Biochemist: The target is a VOC family protein from a Thermoleophilia bacterium.

Target sequence: MSHARGRILSGVVDHVGIRVADLPASRRLYEAALAELGFSVQSEGEFEGDAYVLIGRDGGDDFALHSVGTKAGRDRVTTGAHIAFVASDDGAVERWHAAAVRHGATDNGAPGLRPEYSGRYFAAFVLDLDGNNVEAVFQR

Starting binder: MSVVVRMEEEDAREFIAELARELGVPVDFFGFPPNIKIRKLELVFYEGGSLDFYVETEEGVYVFEVRIKPEARERVRRMLEEAERRSR

Computed backbone of the complex, before any changes:
């Protein structure tokens, strides 16, 4: 039995947020790439002057992009993070990777099996616009 | 009220592994490479269920935000309160 174990949607975690330097550009990247995994922008707005975009499924708020603010704790861009999204099959991983690169991400691991993780781990990696390692994965 | 946990070096590495198990996520969920030297960990857990990570490493600062499901918030809060008391 192959189970996709999503790194964002596993255990007791139901939301992940990051801060980005260029929210419009990052939104274009993430919206296009995550559409291949069944996500879409669900809402957007402002909180205490800092813009945000919520991305999820069916009214969910699984993932957030926030602009960098000036208040302490909100004044640093997220960089170096490792964020993994669950895909429905190998083809979705491939389409996700292509869409991400097309919209400005840097290739960081072409779609393929990762036997060093498991014999059923098919994944791709990109660096987003702020240097975060973003992964789409399907576990057969 | 928020709960603040601060740890350094080896204590931080051990706690991150324990926390990952408690949250049901893999250790690399937090984004920094395995074996990176951690200098300082700060976690802030808010009443609304948000958990903010601030991790200083030899290669930089990693900032990450998650939200804990309502049914697990009290258990996570207690874990973090105990961790704060043990971190002397």
């Amino acid at each position: 039995m192959s189970h996709a174990r999503g790194r964002i949607l596993s255990g007791v975690v139901d939301h992940v947020g990051i801060r980005v330097a260029d929210l419009p550009a990052s939104r274009r990247l993430y919206e296009a790439a995550l559409a291949e995994l069944g996500f879409s922008v669900q809402s957007e707005g402002e909180f205490e002057g800092d813009a945000y975009v919520l991305i999820g499924r069916d009214g969910g708020d699984d993932f957030a992009l926030h602009s960098v603010g000036t208040k302490a704790g909100r004044d640093r861009v997220t960089t170096g993070a490792h964020i993994a999204f669950v895909a429905s099959d190998d083809g979705a991983v491939e389409r996700w990777h292509a869409a991400a690169v097309r919209h400005g991400a840097t290739d960081n691991g072409a779609p393929g099996l990762r036997p060093e993780y498991s014999g059923r781990y098919f994944a791709a990696f990109v660096l987003d616009l702020d240097g975060n390692n973003v992964e789409a994965v399907f576990q057969r | 009220m928020s709960v603040v946990v601060r740890m350094e070096e080896e204590d931080a590495r051990e706690f991150i592994a324990e926390l990952a198990r408690e949250l049901g996520v893999p250790v690399d969920f937090f984004g920094f490479p395995p074996n990176i030297k951690i200098r300082k960990l700060e976690l802030v857990f808010y009443e609304g269920g948000s958990l903010d990570f601030y991790v200083e490493t030899e290669e930089g600062v990693y900032v990450f935000e998650v939200r804990i499901k309502p049914e697990a918030r009290e258990r996570v809060r207690r874990m973090l309160e105990e961790a704060e008391r043990r971190s002397r």

Structural biologist: Every structure and every effect on binding here is computed, not measured.

Biochemist: With the starting binder as the reference, would you expect R67L to destabilise the complex?

Structural biologist: Yes, the complex is likely destabilised, and severely. R67, on the binder's fourth strand, makes backbone hydrogen bonds with target D14 and H15, lies against H15, and forms salt bridges with target D14 and D61. With leucine, no reliable binding arrangement emerges. Losing the charge pairing probably explains this.

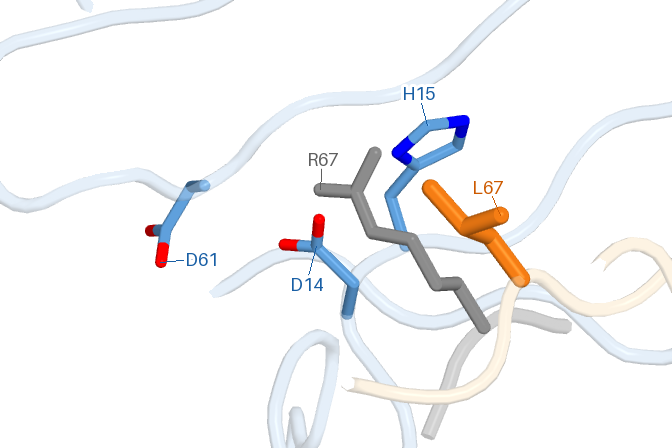
R67L near target D14, H15 and D61, with the old side chain gray, the new one orange and target residues blue. These views use one predicted model apiece and draw its polar contacts as dashes; the text counts only contacts that most of the models share.

Biochemist: What happens to binding if we go with A72T?

Structural biologist: Predicted binding gets weaker. A72, in the binder's second helix, rests against target V12. Threonine only grazes it, and binder L23 loses its backbone hydrogen bond to V12. A branched, polar side chain may sit awkwardly here.

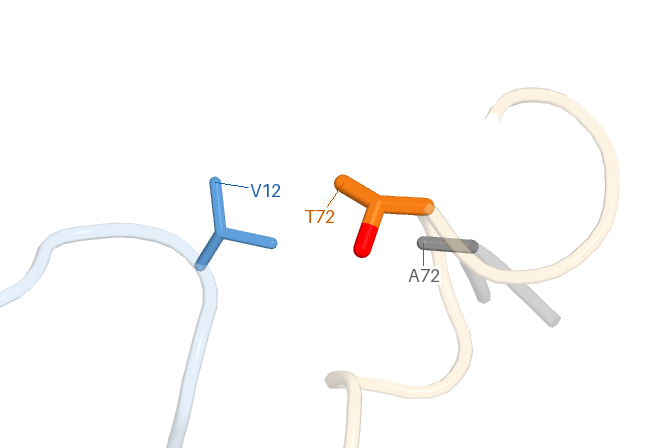
A72T beside target V12.

Biochemist: Does I68M make this a better binder?

Structural biologist: No, a worse one is predicted. I68, on the fourth strand, just brushes target V12 and V13. Methionine adds only a faint touch of target D14, while binder K69 loses its hydrogen bond to the backbone of target G11. Isoleucine's branching may steady the strand's end.

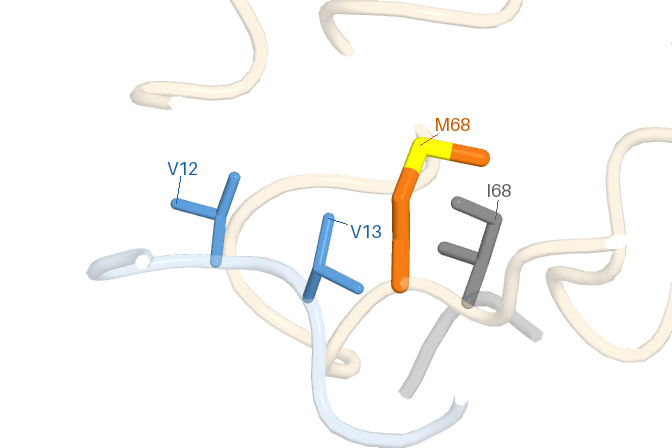
I68M near target V12 and V13.

Biochemist: Does Y54E+E65D improve complementarity with the target?

Structural biologist: Yes, predicted binding improves, and this variant becomes the reference. On the third strand, Y54 skims target R76, whereas glutamate has no lasting contact. On the fourth, D65 keeps the backbone hydrogen bond to target G17 and adds a salt bridge to target R19. Binder D28 and F29 also gain hydrogen bonds to target H82. These additions plausibly help, but neither mutation can be credited alone.

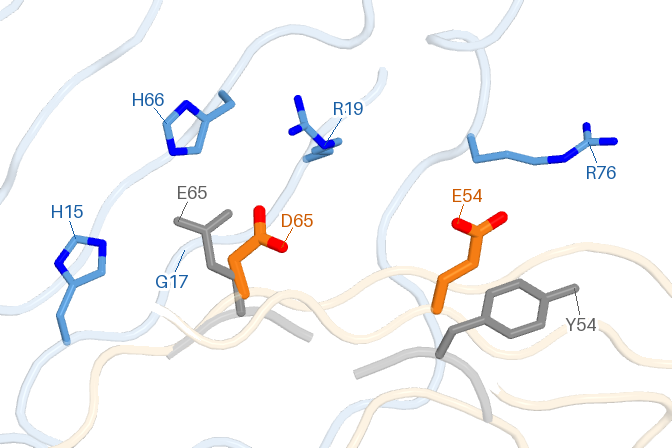
E65D and Y54E with target H15, G17, R19, H66 and R76.

Biochemist: Would you expect F29L to destabilise the complex?

Structural biologist: Yes, it is likely less stable. From a binder loop, F29 contacts target V13 and V16 and pairs its backbone with target H82. Leucine merely brushes A81 and H82, and binder F64 loses contact with target V16 and I18. The larger ring may hold this hydrophobic cluster together.

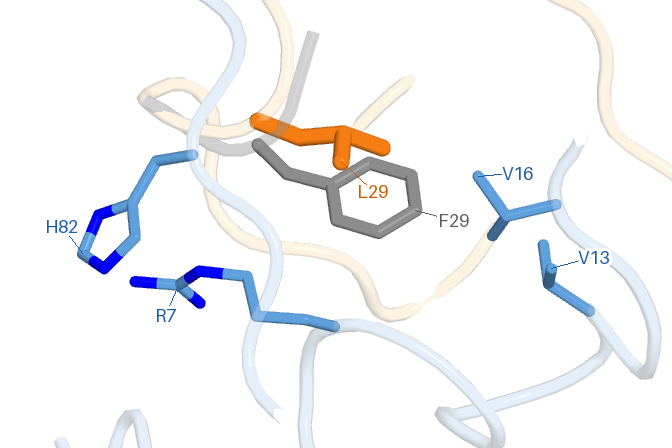
F29L with target R7, V13, V16 and H82.

Biochemist: What happens if we go with V61Y?

Structural biologist: Binding is predicted to weaken. Binder V61, on the fourth strand, leans against target R76, and so does tyrosine. The contacts don't explain the drop.

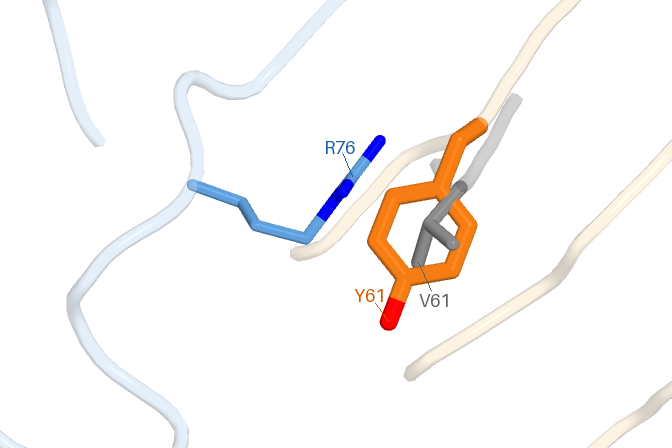
V61Y beside target R76, with the old binder superimposed on the new pose.

Biochemist: Does F29L+V66L give a better binder?

Structural biologist: No, it is modelled as worse. On the fourth strand, L66 keeps valine's contact with target V13 and also reaches V16. But L29 again gives up the ring's hydrophobic contacts and the backbone bond to target H82, and binder D28 lets go of H82 too. The extra reach at 66 apparently cannot compensate.

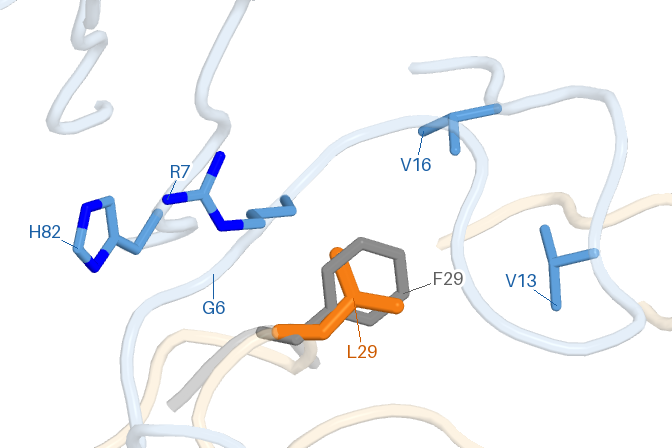
F29L with target G6, R7, V13, V16 and H82.

Biochemist: Does F64E improve the fit at the interface?

Structural biologist: No, predicted binding worsens. F64, on the fourth strand, nestles among target V16, I18, T78, A81 and I83. Glutamate trades all that for a salt bridge to target R7, and binder D28 and F29 lose their hydrogen bonds to target H82. This largely nonpolar patch seems ill suited to a charge.

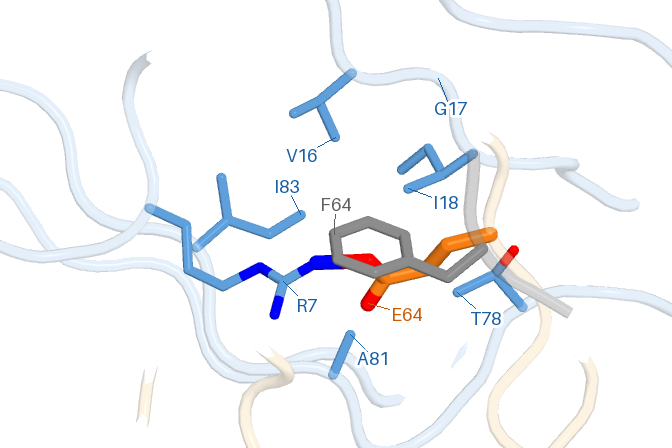
F64E with target R7, V16, I18, T78, A81 and I83.

Biochemist: Would you expect L23K+F29S to destabilise the complex?

Structural biologist: Yes, the predicted loss is large. L23, in the binder's first helix, covers target V12 and V13 and bonds to V12 through the backbone, while F29 meets target V13, V16 and H82. The variant has no convincing placement on the target. Making both residues polar probably strips the hydrophobic cover from V13, though their shares can't be separated.

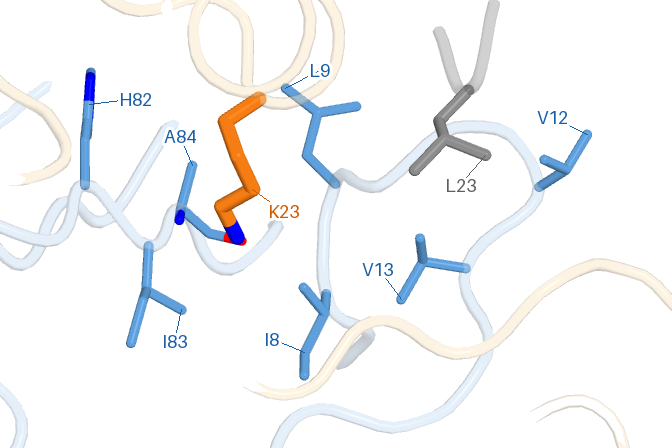
L23K near target V12 and V13, with the variant superimposed on the earlier design's pose.

Biochemist: What does R67I+I68E do to binding?

Structural biologist: It gets far weaker in the prediction, with no dependable docked structure. Isoleucine cannot replace R67's salt bridges to target D14 and D61, and E68 introduces a charge beside target V12, V13 and D14. Since R67L alone does similar damage, losing arginine may be explanation enough.

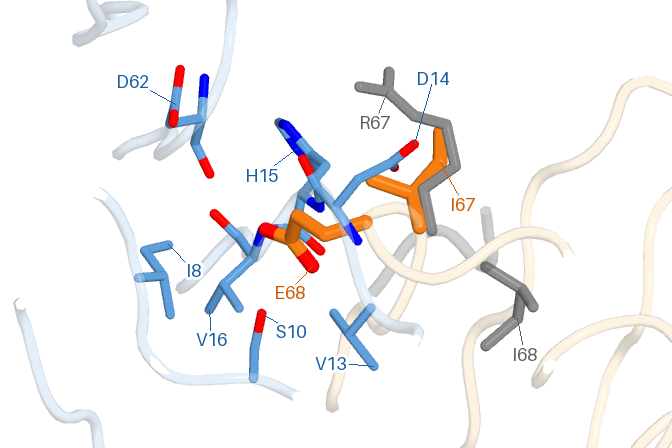
R67I and I68E near target V13, D14 and H15, with the variant superimposed on the earlier design's pose.

Biochemist: Does G24E+A72Y make it a better binder?

Structural biologist: No, it is predicted to be about the same, so the reference stays. G24, in a binder loop, hardly reaches target S10 and G11. Glutamate hydrogen-bonds to the G11 backbone and lies against target V12, which Y72 contacts as alanine does. Meanwhile, binder L23 leaves V12 and bonds to S10. Gains and losses may cancel.

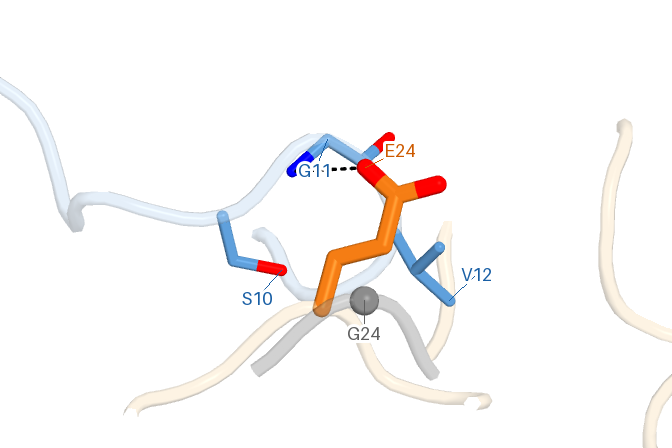
G24E with target S10, G11 and V12.

Biochemist: Does F64I improve complementarity?

Structural biologist: Yes, modelled binding improves, making this the new reference. Isoleucine keeps the contacts with target V16, I18, T78 and I83, dropping A81. Elsewhere, binder I68 settles against target V12 and K69 against G11, A72 leaves V12, and L23 switches its backbone bond from V12 to S10. A smaller side chain that is still hydrophobic, and well suited to strands, may let the binder seat better.

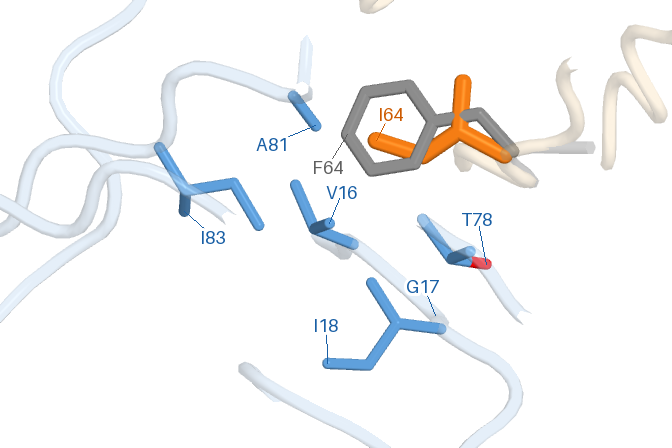
F64I with target V16, I18, T78, A81 and I83.

Biochemist: Would you expect E22Q+V61H to destabilise the complex?

Structural biologist: Yes, it is likely destabilised. In the first helix, Q22 grazes target V12 just as glutamate does, and H61 keeps valine's contact with target R76. However, binder I64 loses target I83 and I68 loses V12, although A72 regains V12. As with V61Y, a ring at 61 may be unhelpful, but E22Q could also contribute.

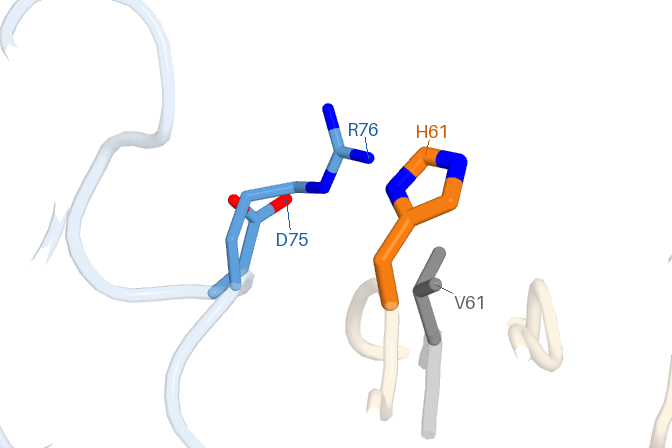
V61H with target D75 and R76.

Biochemist: What happens if we go with G24E alone?

Structural biologist: Predicted binding improves, and the variant becomes the reference. Where glycine only skims target S10, glutamate hydrogen-bonds to the backbone of target G11 and rests against G11 and V12, probably securing that loop. The earlier tie might reflect a cost from A72Y, but that variant also lacks F64I, so the comparison is imperfect.

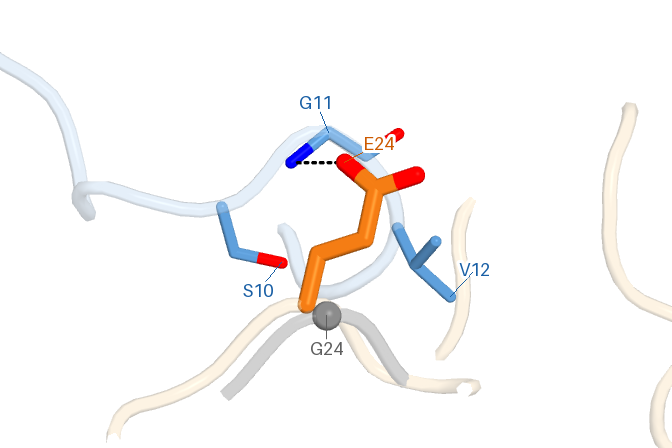
G24E with target S10, G11 and V12.

Biochemist: Does D28L+R67D make a better binder?

Structural biologist: No, a much worse one is predicted, and its position on the target is unresolved. Leucine cannot make the side-chain hydrogen bonds available to binder loop residue D28, which bonds to target H82. Aspartate at 67 would face target D14 and D61 with a like charge. Repulsion is plausible, though D28L's share is unknown.

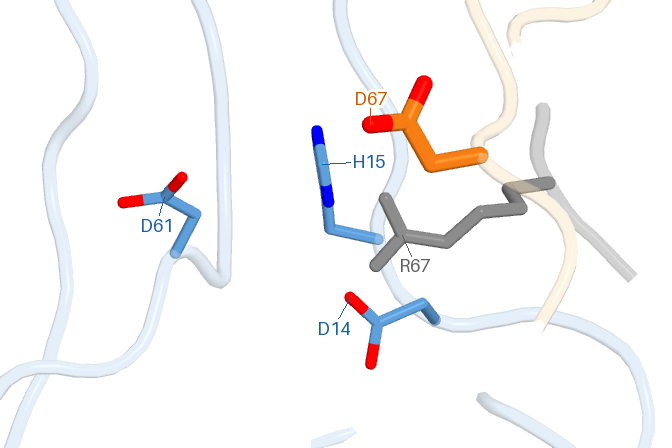
R67D with target D14, H15 and D61.

Biochemist: Does L23E improve the fit with the target?

Structural biologist: No, predicted binding worsens sharply, and the binder shifts. L23 sits against target V13, with a backbone hydrogen bond to S10. Glutamate keeps neither and only brushes V12, while neighbouring E24 loses its hold on target G11 and V12. As the variant containing L23K also suggests, this site seems to need a nonpolar side chain.

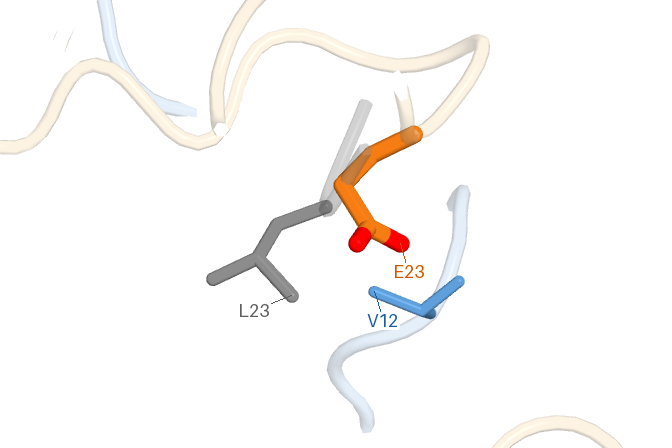
L23E near target V12, with the old binder superimposed on the new pose.

Biochemist: Which design is best overall?

Structural biologist: The one carrying G24E+Y54E+F64I+E65D. It is predicted to bind far better than the start, with a confidently modelled interface.

Its sequence: MSVVVRMEEEDAREFIAELARELEVPVDFFGFPPNIKIRKLELVFYEGGSLDFEVETEEGVYVIDVRIKPEARERVRRMLEEAERRSR

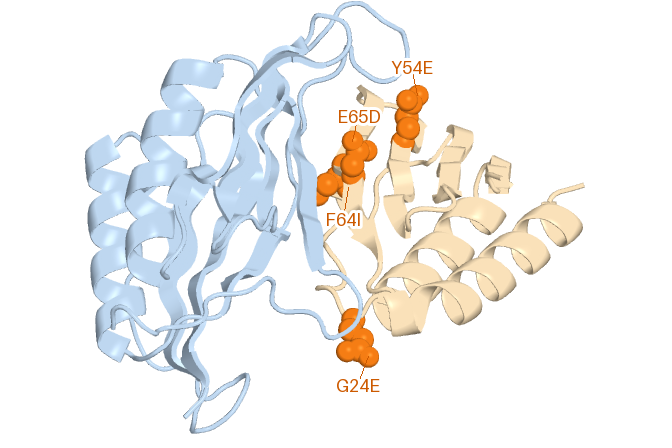
The final complex, with the target pale blue, the binder pale orange and side chains that differ from the start as orange spheres.

Biochemist: So what does this target want from a binder?

Structural biologist: The predictions favor a strand that pairs with the target's backbone, with binder D65 meeting target G17, R67 meeting D14 and H15, and K69 meeting G11 and V12. They favor arginine at 67, opposite target D14 and D61; every variant replacing it fares far worse.

They also favor hydrophobic side chains in the binder: leucine at 23 against target V13, phenylalanine at 29 against V16, and isoleucine at 64 among V16, I18, T78 and I83. Around these, binder E24 holds the target's G11 backbone, while D28 and F29 hold H82. E54 and D65 are supported only as a pair, and D65's salt bridge to target R19 is not seen in the final model.

The changes to avoid, on these predictions, are a charge at binder position 23 or 64, a smaller residue at 29, a ring at 61, methionine at 68 and threonine at 72.